Scientist: The target is a C1q domain-containing protein from Mytilus: MFCDEQNYYMVYDCVKQRGVAFTATLGDHRTNLTLHEILRYDHVMTNEGNSFSGVTGMFTAPYAGVYVFDVTIGVNGAGATDVSIVKNGVYLQRVYGHATTNWETASASVTVHLNAEDHVYVKNSNYNHGLIGHDLTTFSGFMVQPDCAL

The starting design is a 67-residue minibinder: SEKRRKDIEEGLKDVNNLLHFVADKPELKAQAQELKAMLEVGEGIDVLAILESIYELFDEADELNSQ

Predicted complex (target, then binder):
């Protein structure tokens, strides 16, 4: 994607880009999490731009730009569970949750610049707990603005 | 069927993304190329098993990147 020095053409090209947004959740509880496992969010509720895969749990940026990602984890039982938002193997944001007797949730978000084809995903960061399904454990994101040579 | 067609389309999307993700890992790239070729044939293949293999290659590549 390339914008001309003339602002008119750059503005029109940026407006033609399609929206990019997804929301995916866990339908079922996850109980046998492996450390560093990429979490597969199999209940894909929103997938504008077709950039998220419930099969792999991976978001792949179709355009360079600024993106926001949000993660919520549902936690059950004593102790701690945490996951990490990762870009191409580089850890961006940790989401840490602790529960004693009831279901609890913890959330975090990150705003990050991506290049086209960058991959963003969520990895399990702890051995000890499952993640609650029933659409409580959620991964979502959207493009704020594509890169445009203004 | 419609589901089989959608699964193949998702698989092709995923394996193309995988090829970028493993571009620096020749053995994983070769396996990804083989999975892509199977999806392109589309007949006589176990599509769901191929989708699982794509995920496993992503997970393996990410593990290597995190070391």
């Amino acid at each position: 994607m390339f914008c001309d020095e003339q602002n008119y053409y750059m503005v029109y090209d940026c407006v033609k880009q399609r929206g990019v947004a997804f929301t995916a959740t866990l339908g079922d509880h996850r109980t046998n999490l492996t450390l560093h496992e990429i979490l597969r969010y199999d209940h894909v509720m929103t997938n504008e731009g077709n950039s998220f895969s419930g099969v792999t749990g991976m978001f792949t940026a179709p355009y360079a730009g600024v993106y926001v990602f949000d993660v919520t984890i549902g936690v059950n039982g004593a102790g701690a569970t945490d996951v990490s938002i990762v870009k191409n193997g580089v850890y961006l944001q940790r989401v840490y949750g602790h529960a004693t007797t009831n279901w609890e949730t913890a959330s975090a978000s990150v705003t990050v610049h991506l290049n086209a084809e960058d991959h963003v995903y969520v990895k399990n960061s702890n051995y000890n707990h499952g993640l609650i399904g029933h659409d409580l454990t959620t991964f979502s994101g959207f493009m704020v603005q594509p890169d445009c040579a203004l | 069927s419609e589901k089989r067609r959608k699964d193949i389309e998702e698989g092709l999307k995923d394996v193309n993304n995988l090829l970028h993700f493993v571009a620096d890992k020749p053995e994983l790239k070769a396996q990804a190329q083989e999975l892509k070729a199977m999806l392109e044939v589309g007949e006589g293949i176990d599509v769901l098993a191929i989708l699982e293999s794509i995920y496993e290659l992503f997970d393996e590549a990410d593990e290597l990147n995190s070391q």

How does it sit?

Colleague: Binder helices 1 and 3 lie across target loops carrying I38, R40, S53 and M58, and strands carrying T60, H119, Y121 and K123. All structures and binding effects here are computed, not measured, and may be mistaken.

Scientist: With that as our template, does the binder edit F21T give tighter binding?

Colleague: No, predicted binding is far weaker. In helix 1, F21 rests against the target's M58, H119 and Y121. With threonine, the binder has no reliable placement, perhaps because a small polar group cannot cover that patch.

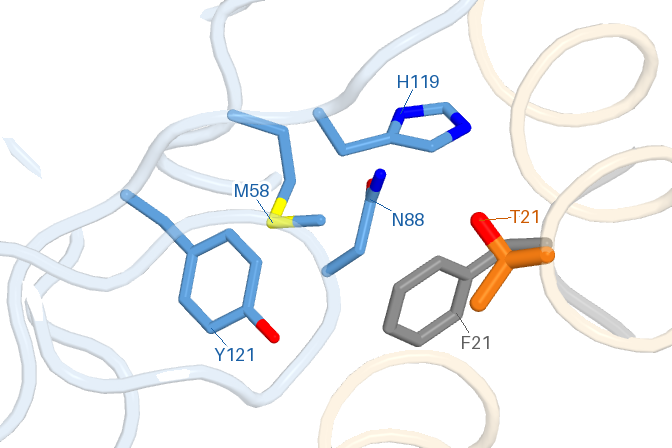
F21T overlaid on the template pose near target M58, H119 and Y121, with the old side chain gray, the new one orange and target residues blue. Here and below, any dashes link polar atoms that lie close in one sampled model; the text goes by what most predictions agree on, which may be fewer bonds.

Scientist: Would E52Q bind more weakly or more strongly?

Colleague: Much more weakly, the prediction says. E52 in helix 3 forms a salt bridge with target R40. Glutamine keeps the size but leaves the pose uncertain, suggesting that the charge matters.

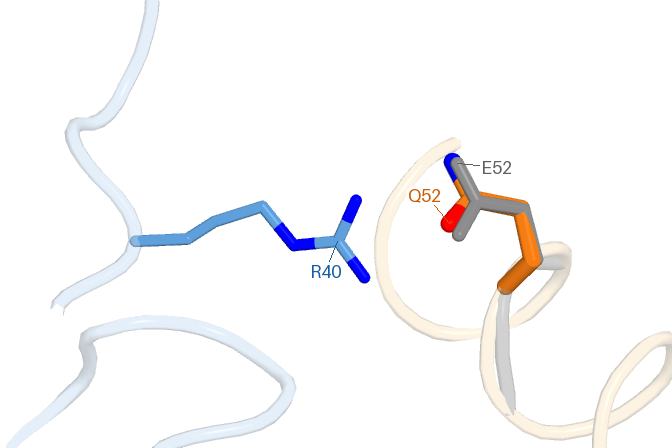
E52Q overlaid on the template pose beside target R40.

Scientist: Characterise the outcome of K13H.

Colleague: Severely impaired binding, as modelled. K13 in helix 1 lies against target N50, hydrogen bonding to it and to the backbone of F52. No dependable pose emerges with histidine, which may lack lysine's reach.

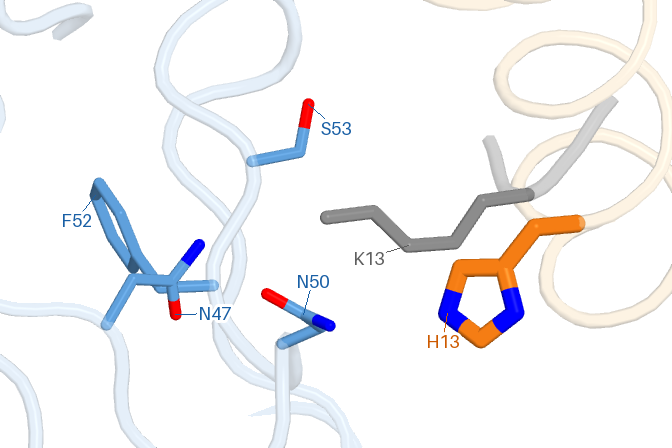
K13H near target N50 and F52.

Scientist: Is K13A likely to strengthen binding?

Colleague: No, it is predicted to weaken it greatly. The complex is uncertain, but a methyl group cannot supply lysine's hydrogen bonds to that target loop.

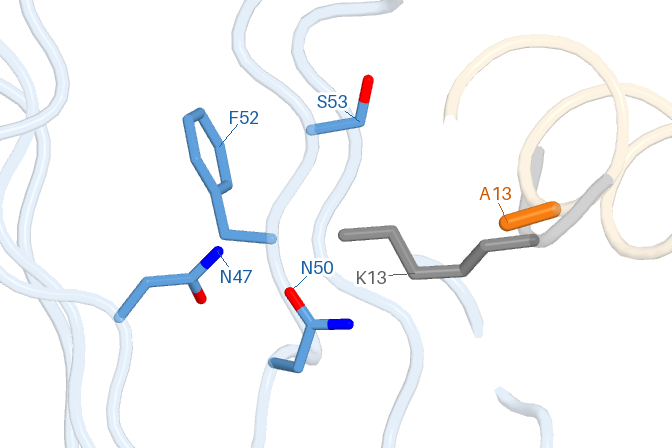
K13A beside target N50 and F52.

Scientist: Does K13M bind more tightly than the template?

Colleague: No, computed binding is far weaker, again without a settled pose. Methionine is long and flexible, so together these edits suggest that the loop needs lysine's charged, hydrogen-donating tip.

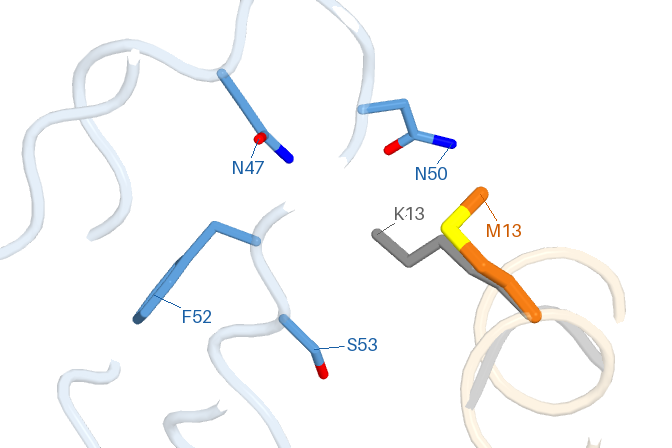
K13M overlaid on the template pose near target N50 and F52.

Scientist: Would D62K be weaker or stronger?

Colleague: Far weaker, by prediction. D62 in helix 3 nestles against target I38, hydrogen bonds to Y121 and forms a salt bridge with K123. The lysine design cannot be placed reliably; repulsion from target K123 is a plausible cause.

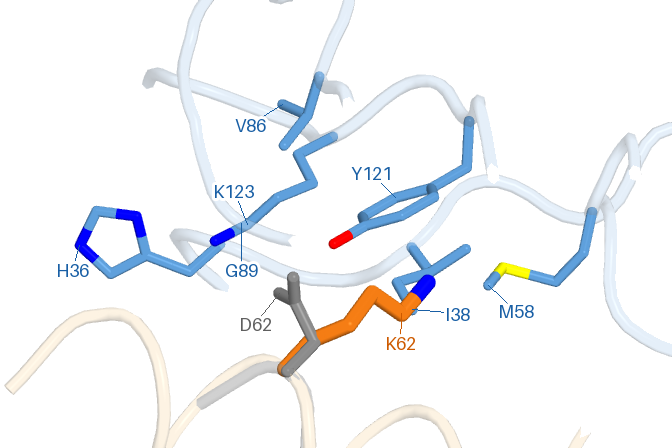
D62K overlaid on the template pose near target I38, Y121 and K123.

Scientist: How would you describe the outcome of N17L?

Colleague: Heavily impaired predicted binding. N17 in helix 1 sits against target T60 and hydrogen bonds to it. Leucine is similar in shape but nonpolar, which may explain why no clear pose emerges.

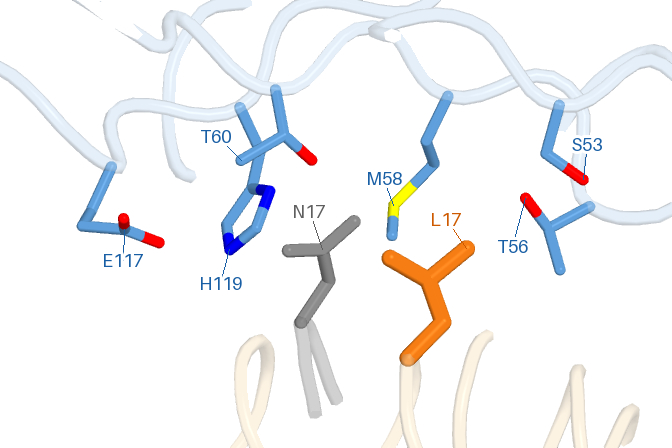
N17L near target M58, T60 and H119.

Scientist: Is E10Q likely to strengthen binding?

Colleague: Yes, that is the prediction, and this design becomes the template. Glutamate and glutamine both hydrogen bond from helix 1 to target S53, so the contacts don't explain the gain.

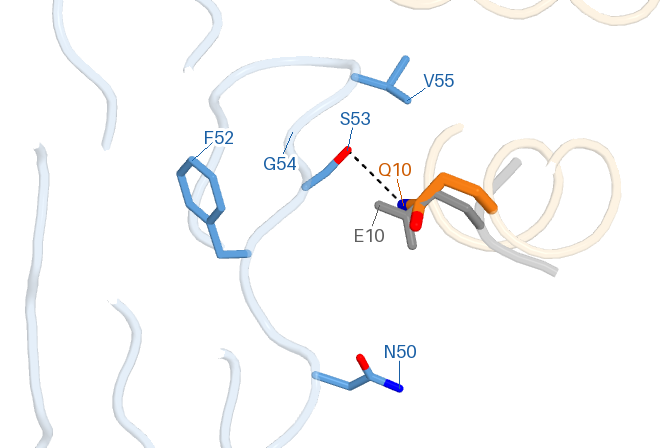
E10Q beside target S53 and V55.

Scientist: Does adding F58Y tighten binding?

Colleague: Yes, modelled binding is much tighter. The helix 3 ring still lies on target T56 and M58, but tyrosine also touches H119 and hydrogen bonds to it. Elsewhere, binder N17 gains a backbone hydrogen bond to that histidine, while binder D59 loses its bond to the backbone of target I38. The links to H119 probably outweigh that loss, and Y58 is carried forward.

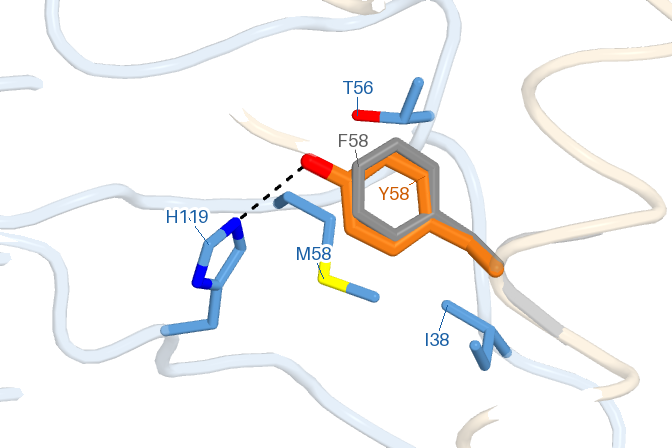
F58Y among target T56, M58 and H119.

Scientist: Would F21V weaken or strengthen this template?

Colleague: It is expected to weaken it sharply. The binder loses its well-defined placement, and valine's bulk is probably too small to replace the ring against target M58, H119 and Y121. Being hydrophobic seems insufficient.

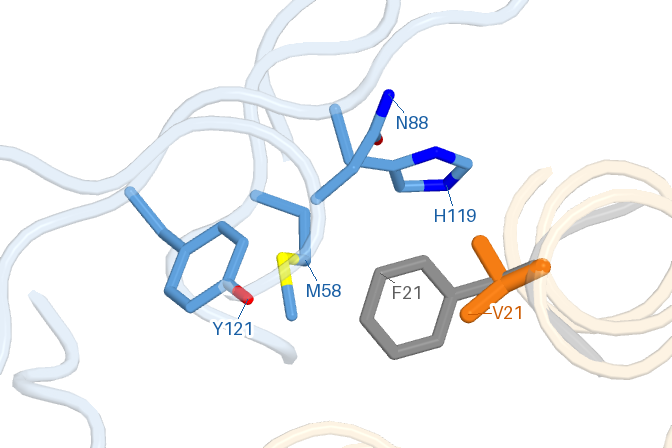
F21V overlaid on the template pose near target M58, H119 and Y121.

Scientist: Characterise the outcome of E63D.

Colleague: Essentially unchanged predicted binding. Either acid only grazes target H36 from helix 3, so shortening it presumably alters little. The template keeps E63.

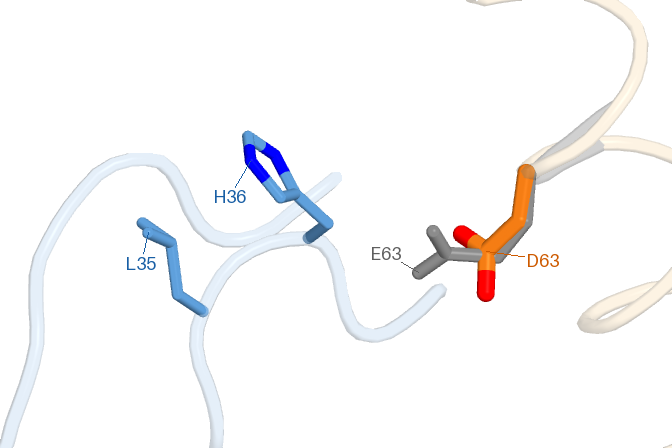
E63D near target L35 and H36.

Scientist: Is D59Q likely to improve binding?

Colleague: Yes, a gain is predicted. In the template, D59 on helix 3 merely brushes target H36, E37 and I38. Glutamine hydrogen bonds to the backbones of H36 and I38 and settles against E37 and I38. Its extra length and ability to donate hydrogen bonds probably suit this loop. Q59 joins the template.

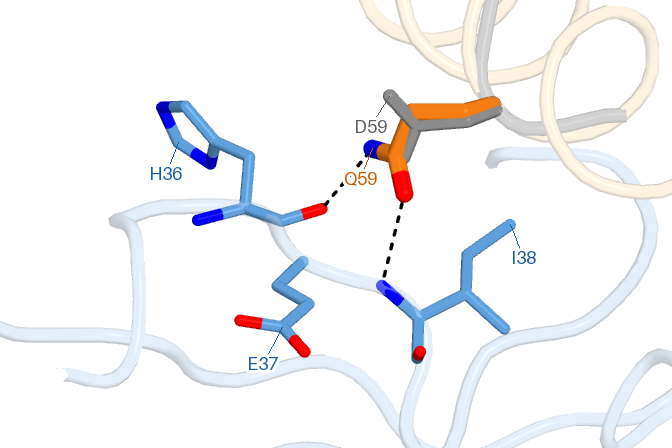
D59Q beside target H36, E37 and I38.

Scientist: Does D62L bind more tightly?

Colleague: No, computed binding is weaker. Leucine still touches target I38 and Y121, but loses the hydrogen bond to Y121 and the salt bridge with K123. Taken with D62K, this argues for a negative charge here, and D62 stays.

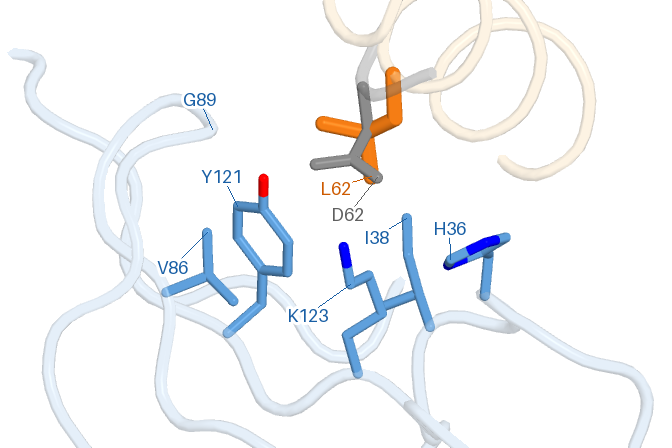
D62L among target I38, Y121 and K123.

Scientist: Would the reversal Q10E be weaker or stronger?

Colleague: Probably neither; the predictions are roughly equal. Glutamate keeps the hydrogen bond to target S53 but lacks the contact that Q10 now makes with target V55. Meanwhile, binder K13 regains a bond to the backbone of target F52, which may compensate. Glutamine's earlier advantage seems to depend on context, though the template retains it.

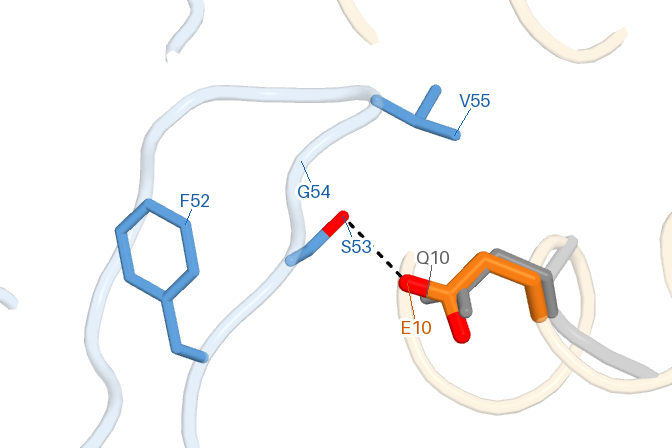
Q10E near target F52, S53 and V55.

Scientist: What is the binding outcome of S66N?

Colleague: About the same, as modelled. S66, at the end of helix 3, hydrogen bonds to target K123, whereas asparagine only skims Y91 and K123. That bond appears dispensable, but the template keeps serine.

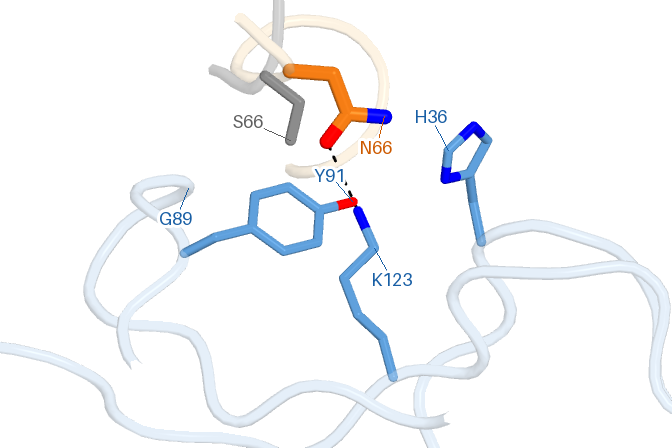
S66N beside target Y91 and K123.

Scientist: Is F21T likely to strengthen the current template?

Colleague: No, it is predicted to weaken binding greatly. F21 lies against target H119 and Y121. Threonine touches H119 and even hydrogen bonds to it, but gives up Y121, and binder N17 and Y58 lose their bonds to H119. The new bond apparently cannot replace the ring, which may also support its neighbours' contacts.

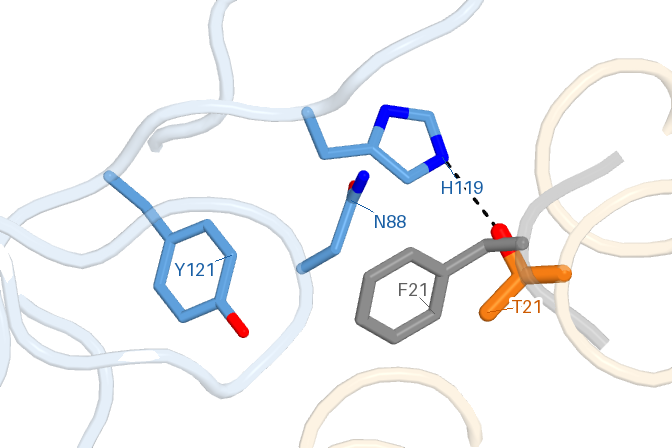
F21T near target N88, H119 and Y121.

Scientist: Does Q33E give tighter binding?

Colleague: No, predicted binding is essentially unchanged. Neither residue at this helix 2 position makes lasting contact with the target. Binder S66 gains a hydrogen bond to the backbone of target G89, and binder L51 loses contact with target V55, with no evident net effect. Q33 stays.

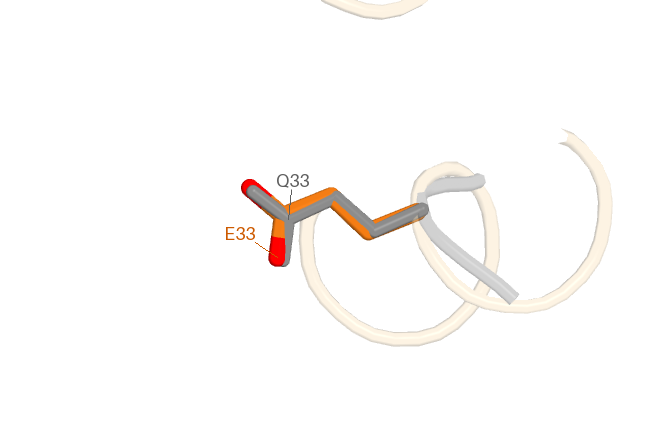
Q33E, with no target residue close enough to be drawn.

Scientist: Which design is best overall?

Colleague: The one carrying E10Q, F58Y and D59Q, predicted to bind far better than the start: SEKRRKDIEQGLKDVNNLLHFVADKPELKAQAQELKAMLEVGEGIDVLAILESIYELYQEADELNSQ

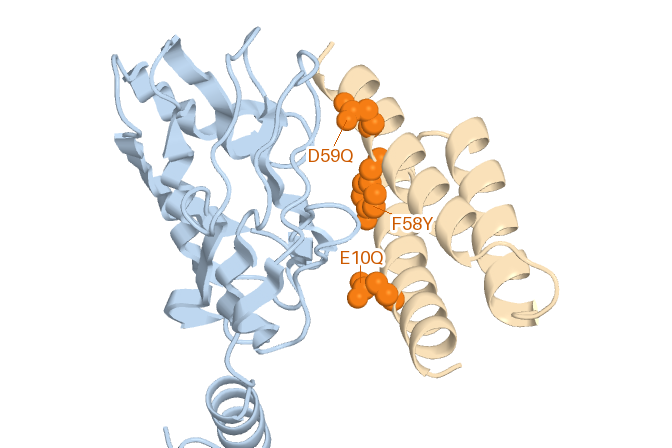
The final complex, with the target pale blue, the binder pale orange and the side chains from E10Q, F58Y and D59Q as orange spheres.

Scientist: So what does this target want from a binder?

Colleague: The predictions favor aromatic rings surrounded by well-matched polar groups. Binder F21 covers target H119 and Y121, while Y58 lies on target T56 and M58 and offers a hydroxyl to H119. Along helix 3, they favor acids at 52 and 62 opposite target R40 and K123, and glutamine at 59 to reach the target backbone at H36 and I38. Along helix 1, they favor lysine at 13 for target N50 and asparagine at 17 for target T60, with a less consistent preference for glutamine at 10. Binder D14, H20, L51 and Y55 also make contact, but no edit tests them.

The predictions argue against shrinking the ring at 21, removing or reversing those paired charges, and replacing K13 or N17 with side chains that cannot reproduce their hydrogen bonds. The conservative edits at binder positions 33, 63 and 66 are expected to matter little.